Student: The target is a bacterial tRNA-specific adenosine deaminase: MRKEWDEYFLDIAFQVASRSTCNRLAVGAVVVKDKRIKGTGYNGAPHGLPHCLEVGCLMEGEHCLRTIHAEINALLECSPEERQGATMYVTDYPCERCALVIVQSGIKRLVYARPYHVNHDWLLEAGIEIVHLPR

The starting minibinder is: GMTVREMRRMVENVLASFLARHGSELANERPGDFFSRFLDEAERELRRIKRERGEPISSREKQLFYAFALAIFLNYLAAWRKANQ

Backbone model:
Amino acid sequence: MRKEWDEYFLDIAFQVASRSTCNRLAVGAVVVKDKRIKGTGYNGAPHGLPHCLEVGCLMEGEHCLRTIHAEINALLECSPEERQGATMYVTDYPCERCALVIVQSGIKRLVYARPYHVNHDWLLEAGIEIVHLPR
Amino acid sequence: GMTVREMRRMVENVLASFLARHGSELANERPGDFFSRFLDEAERELRRIKRERGEPISSREKQLFYAFALAIFLNYLAAWRKANQ
Repeated sequence: MRKEWDEYFLDIAFQVASRSTCNRLAVGAVVVKDKRIKGTGYNGAPHGLPHCLEVGCLMEGEHCLRTIHAEINALLECSPEERQGATMYVTDYPCERCALVIVQSGIKRLVYARPYHVNHDWLLEAGIEIVHLPR
Repeated sequence: GMTVREMRRMVENVLASFLARHGSELANERPGDFFSRFLDEAERELRRIKRERGEPISSREKQLFYAFALAIFLNYLAAWRKANQ
């Protein structure tokens, strides 16, 4: 059966997530405009630091200090023009830091699979269209 | 609270300092990872200023900060990419 576009690109975000080096949560993101992928990103250790899979996670509370958010990496692969009015497909609802970056990026629509609780929903407050496609 | 001009200048100064110490690393790093390292420093500087003033960071200030951080970094990244074609 032919997949709907949102389902198709969200599945691609999960494939992108398979490259993640974080052993707590693999996150993938894909930015799409005009049915074309403009950027992809997965979470992983910053440059010059060992990946969590090699040395284990450095934790501060429940957060890995070496994890870089997939959403930011996907956005920075896009030109400013490519991001304007685009849809982000992401495996997990963005944390508040990533949401604040997304709000400023020109993304107008976000599709996600796995919920994540946030104290302040910056995406909703900014009027970004949010679509939940559970997996 | 911080003015728009204060916020922009603070972010610009953090990026200039970060680039003086780390700019050559961009050639061998994903731009999002490099940006996140810069962002960590900029967030620390914002928190330092607000702590010195005894003020919380308002919602408006958070939005303005991330707007400047993203815009200023993207302008640099575009120039860097053009120079390194």

Where do they meet?

Tutor: The binder's helix 2 lies against target Ile72, Leu76 and Arg97, while helix 3 covers target Leu100, Val101, Gln104 and Trp122. All structures and binding changes here are computed, not measured.

Student: Step one changes binder loop residues Thr3 to Ser and Glu29 to Met. Thr3 has no stable contact, and Glu29 grazes target His47. What happens?

Tutor: Predicted binding is about the same. Neither replacement holds a contact, so the parent sequence, our best so far, stays.

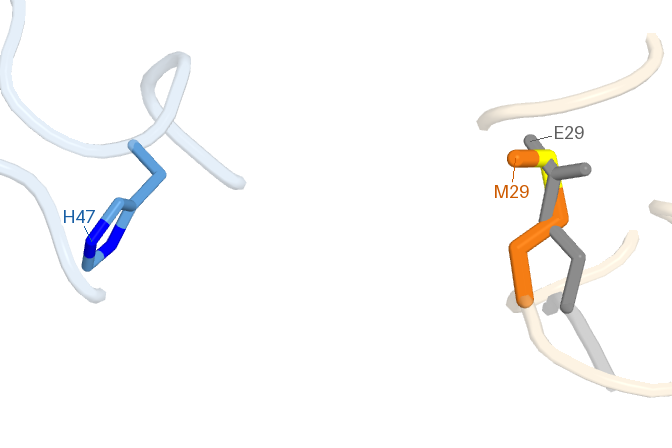
Glu29 to Met beside target His47, with the old side chain gray, the new orange and the target blue. The close-ups each come from a single predicted structure, whose polar contacts are dashed; the text goes by what most predictions agree on, which may be fewer bonds.

Student: What about Arg5 to Glu, Asp33 to Glu and Ser36 to Glu? Arg5, in helix 1, lacks contacts. In helix 2, Asp33 touches target Pro46 and hydrogen-bonds to Asn73, while Ser36 brushes target Ile68, Ile72 and Arg97.

Tutor: A predicted gain, and all three are kept. Glu36 rests against target Ile68, His69 and Ile72, hydrogen-bonds to His69's backbone and side chain, and forms a salt bridge with Arg97. Glu33 touches target His69, and Glu5 nothing. Glu36's reach and charge plausibly help, though its share isn't isolated.

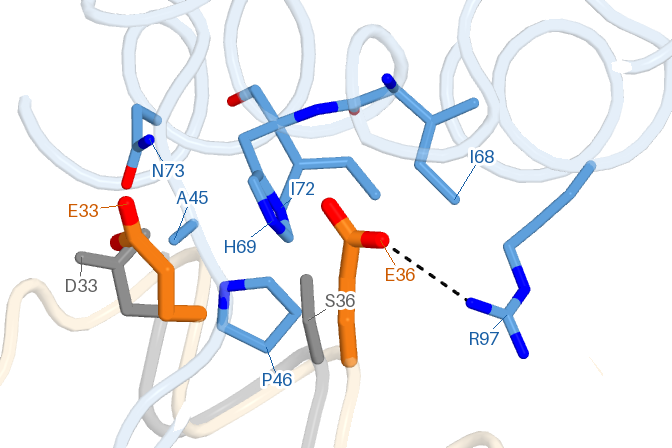
Ser36 to Glu and Asp33 to Glu near target His69, Asn73 and Arg97.

Student: And Ser59 to Arg with Ala78 to Glu, in helix 3? Ser59 touches target Trp122; Ala78 has no lasting partner.

Tutor: The calculation favors the pair, which joins the parent sequence. Arg59 keeps target Trp122 and adds salt bridges to Asp121 and Glu125, while Glu78 stays free. Charge pairing might help, but either change could be responsible.

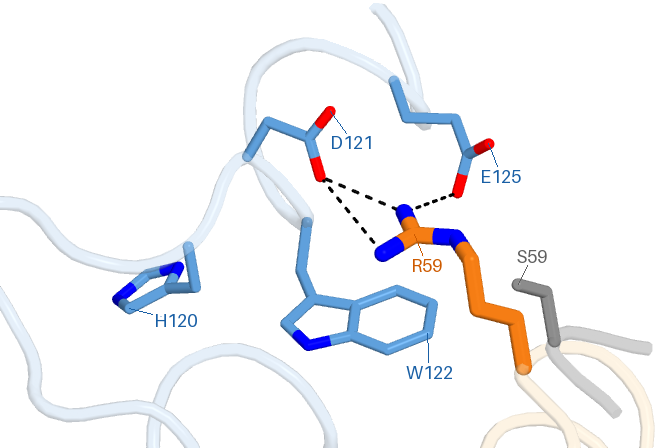
Ser59 to Arg near target Asp121, Trp122 and Glu125.

Student: Next come Glu29 to Gly, Pro31 to Lys and Ala67 to Phe. The old residues touch target His47, Leu76 and Gln104, respectively.

Tutor: Predicted binding is weaker, so they are dropped. Lys31 keeps target Leu76 and pairs with Glu77, and Phe67 still meets target Gln104. However, Gly29 loses its contact, and Arg59 loses target Asp121. Removing proline and adding glycine may loosen the entry to helix 2.

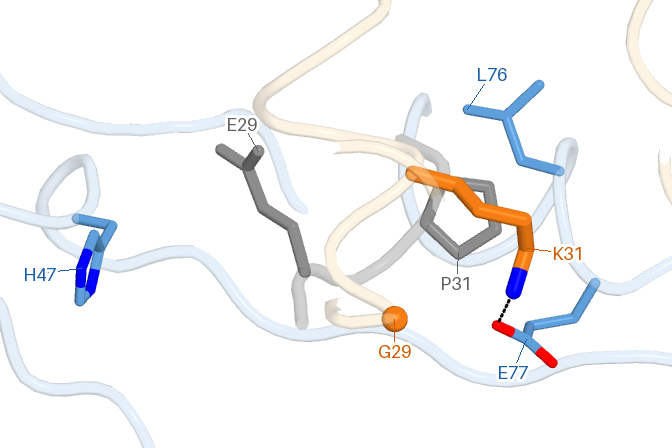
Pro31 to Lys and Glu29 to Gly near target His47, Leu76 and Glu77.

Student: What of Phe35 to Val with Glu36 to Gln? Phe35 sits against target Ile72, Leu76 and Val101, and Glu36 links target His69 and Arg97.

Tutor: A large predicted loss, and neither is kept. The binder can't be placed reliably, so its contacts are unknown. Valine probably underfills the hydrophobic patch, and glutamine lacks the charge for a salt bridge.

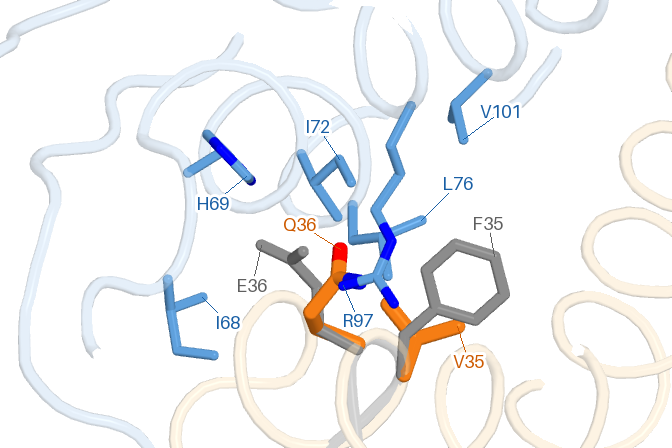
Glu36 to Gln and Phe35 to Val, overlaid on the earlier pose, near target His69, Leu76 and Arg97.

Student: And at those same contacts, Phe35 to Met with Glu36 to Lys?

Tutor: This is strongly disfavored by the calculation and discarded, again without a dependable structure. Methionine lacks the ring's broad face, and lysine would bring positive charge toward target Arg97. Either could hurt.

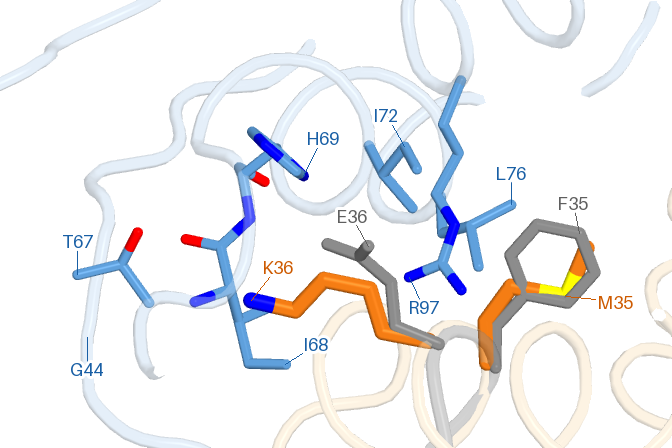
Glu36 to Lys and Phe35 to Met, overlaid on the earlier pose, near target His69, Ile72 and Arg97.

Student: How about Gln63 to Val and Leu74 to Asp, in helix 3? Gln63 lies against target Trp122, and Leu74 skims target Leu76 and Arg83.

Tutor: The pair outperforms the parent sequence in silico and is carried forward. Val63 stays on target Trp122, while Asp74 meets target Pro80 and forms a salt bridge with Arg83. A nonpolar neighbor for the tryptophan, the new charge pair, or both may explain it.

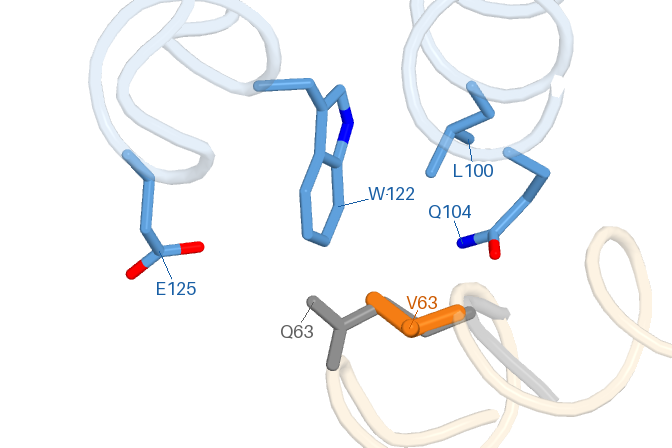
Gln63 to Val near target Leu100, Gln104 and Trp122.

Student: Then Thr3 to Ser with Arg59 to Ser? Thr3 is free, while Arg59 engages target Asp121, Glu125 and Trp122.

Tutor: The calculation sees little difference, and the parent sequence stands. Ser3 is also free, and Ser59 retains only target Trp122, suggesting those salt bridges add little here, perhaps because water competes for the charges.

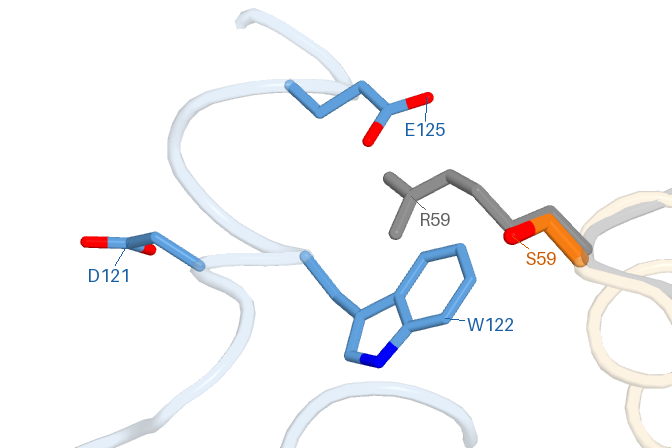
Arg59 to Ser near target Asp121, Trp122 and Glu125.

Student: What if Arg59 to Ile comes with Arg30 to Thr? Arg30, in the loop, leans on target Tyr42.

Tutor: That is computed to be roughly neutral and isn't adopted. Thr30 hydrogen-bonds to target Asn73 as Glu33 loses its own bond there, possibly an even trade. Ile59 still touches target Trp122.

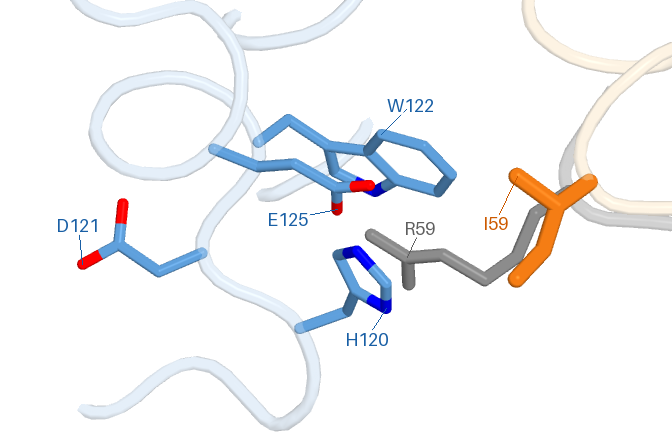
Arg59 to Ile near target Asp121, Trp122 and Glu125.

Student: And Arg30 to Asn with Asp74 to Glu? Arg30 has target Tyr42, and Asp74 has target Pro80 and Arg83.

Tutor: Predicted binding hardly moves, so neither is retained. Asn30 only grazes target Asn73. Glu74 keeps both partners and adds target Leu76, so either acid seems to fit.

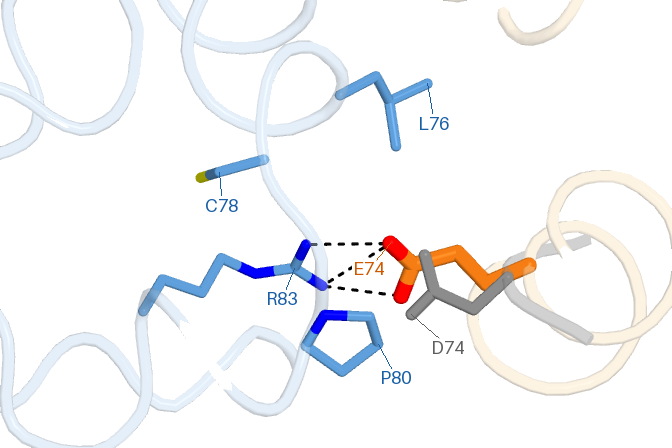
Asp74 to Glu near target Leu76, Pro80 and Arg83.

Student: The next step is Glu33 to Arg with Arg81 to Asn. Glu33 now touches target Ile68 and hydrogen-bonds to His47 and Asn73. Arg81, in helix 3, bonds to target Leu76's backbone.

Tutor: It is about even in silico, leaving the parent sequence in place. Asn81 loses contact. Arg33 keeps target Ile68 and the backbone bond to Asn73, which may be why reversing its charge is tolerated. Binder Arg30 also shifts from target Tyr42 to Thr40, Asn73 and Glu77, possibly compensating.

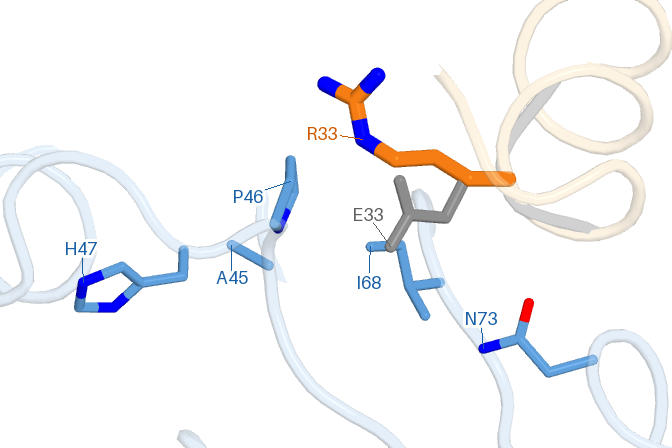
Glu33 to Arg near target His47, Ile68 and Asn73.

Student: What about Glu52 to Asn, at a helix 2 position without contacts, plus Arg59 to Ser, beside the target's tryptophan and acids?

Tutor: No clear predicted shift, so nothing carries over. Asn52 stays free and Ser59 touches target Trp122, again suggesting dispensable salt bridges.

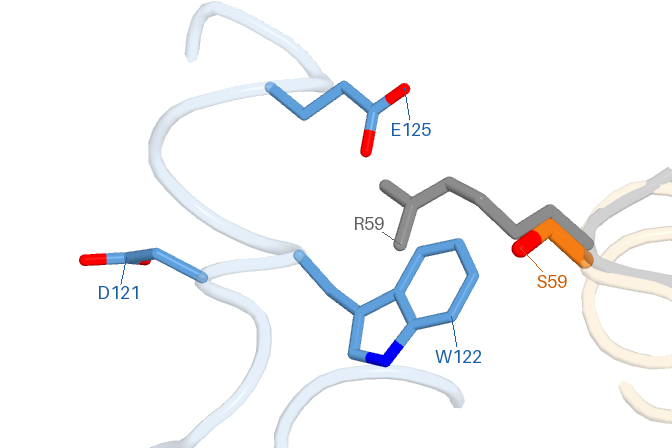
Arg59 to Ser beside target Asp121, Trp122 and Glu125.

Student: And Glu36 to Lys, Asp40 to Arg and Ala67 to Val? Both acids pair with target Arg97, and Ala67 touches target Gln104.

Tutor: These are computed to be highly unfavorable and are dropped. No trustworthy placement emerges. Two positive charges facing target Arg97 would plausibly repel it, though valine's bulk could also matter.

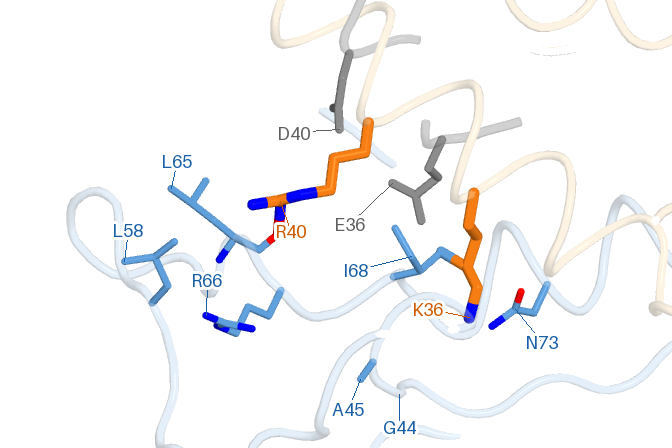
Glu36 to Lys and Asp40 to Arg, overlaid on the earlier pose, near target Arg66, Ile68 and Asn73.

Student: How about Asn28 to Gly with Glu33 to Asp? Asn28, ending helix 1, has a backbone hydrogen bond to target His47, and Glu33 meets target His47, Ile68 and Asn73.

Tutor: Predicted binding is similar, and the parent sequence remains. Both positions release target His47, but Asp33 and binder Gly32 hydrogen-bond to target Asn73, perhaps making up the difference.

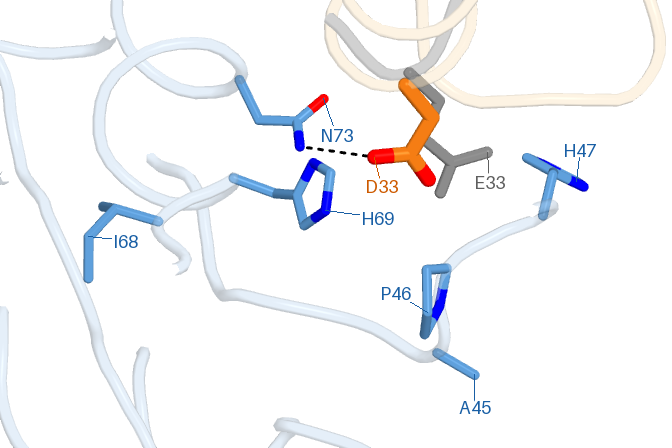
Glu33 to Asp near target His47, Ile68 and Asn73.

Student: Then Leu39 to Phe, Glu43 to Gln and Arg59 to Leu? In helix 2, Leu39 rests on target Arg97 and Glu43 pairs with its charge. Arg59 has its usual partners.

Tutor: The set underperforms badly in silico and is rejected. Phe39 still touches target Arg97, Gln43 offers it only a hydrogen bond, and Leu59 keeps target Trp122. Binder Phe35 and Lys62 lose target Val101 and Trp122, respectively. Since position 59 tolerates serine and isoleucine, the lost acid or bulkier ring is the likelier cause.

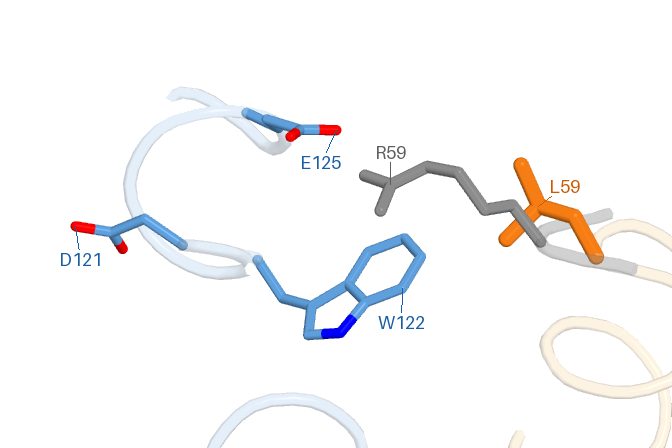
Arg59 to Leu near target Asp121, Trp122 and Glu125.

Student: And Glu33 to Lys with Leu39 to Ile? Glu33 meets target His47, Ile68 and Asn73, and Leu39 meets target Arg97.

Tutor: The calculation finds them about neutral, and they aren't kept. Lys33 trades target His47 for Ala45 and Pro46. Ile39 stays against target Arg97, probably tolerated for its similar size.

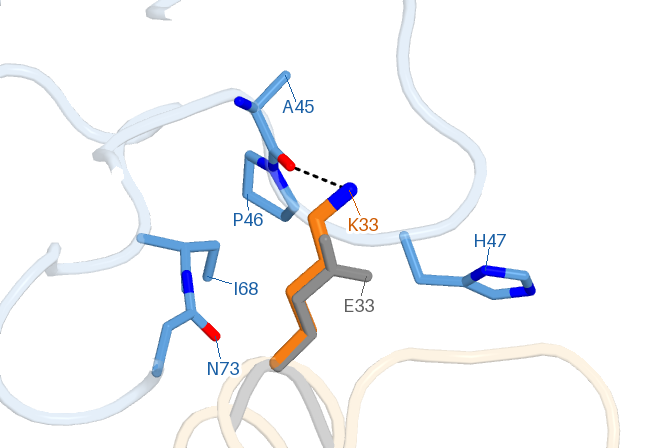
Glu33 to Lys near target Ala45, Pro46 and Ile68.

Student: Which design comes out best?

Tutor: The one carrying steps two, three and seven, with predicted binding far stronger than at the start: GMTVEEMRRMVENVLASFLARHGSELANERPGEFFERFLDEAERELRRIKRERGEPISRREKVLFYAFALAIFDNYLEAWRKANQ

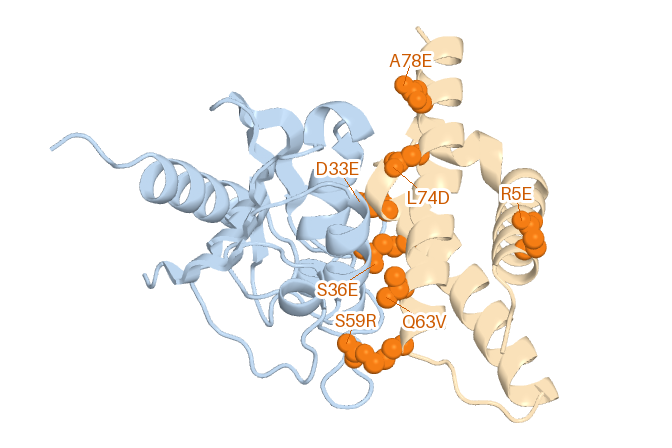
The final complex, with the target pale blue, the binder pale orange and side chains differing from the start as orange spheres.

Student: So what does this target want?

Tutor: The predictions favor acids at binder positions 36, 40 and 43 around target Arg97, with Glu36 also bonding to target His69. They favor Phe35 on the hydrophobic patch and leucine or isoleucine at 39. On helix 3, they favor Val63 against target Trp122 together with an acid at 74 facing target Arg83. Binder Tyr66 and Leu70 cover target Val101 but are untested, while positions 30, 33 and 59 accept varied side chains.

Because changes come in groups, individual roles are inferred. Still, the predictions argue most against neutralizing or reversing the acids around target Arg97, and suggest caution about replacing binder Phe35, enlarging 39 or 67, or loosening the entry to helix 2.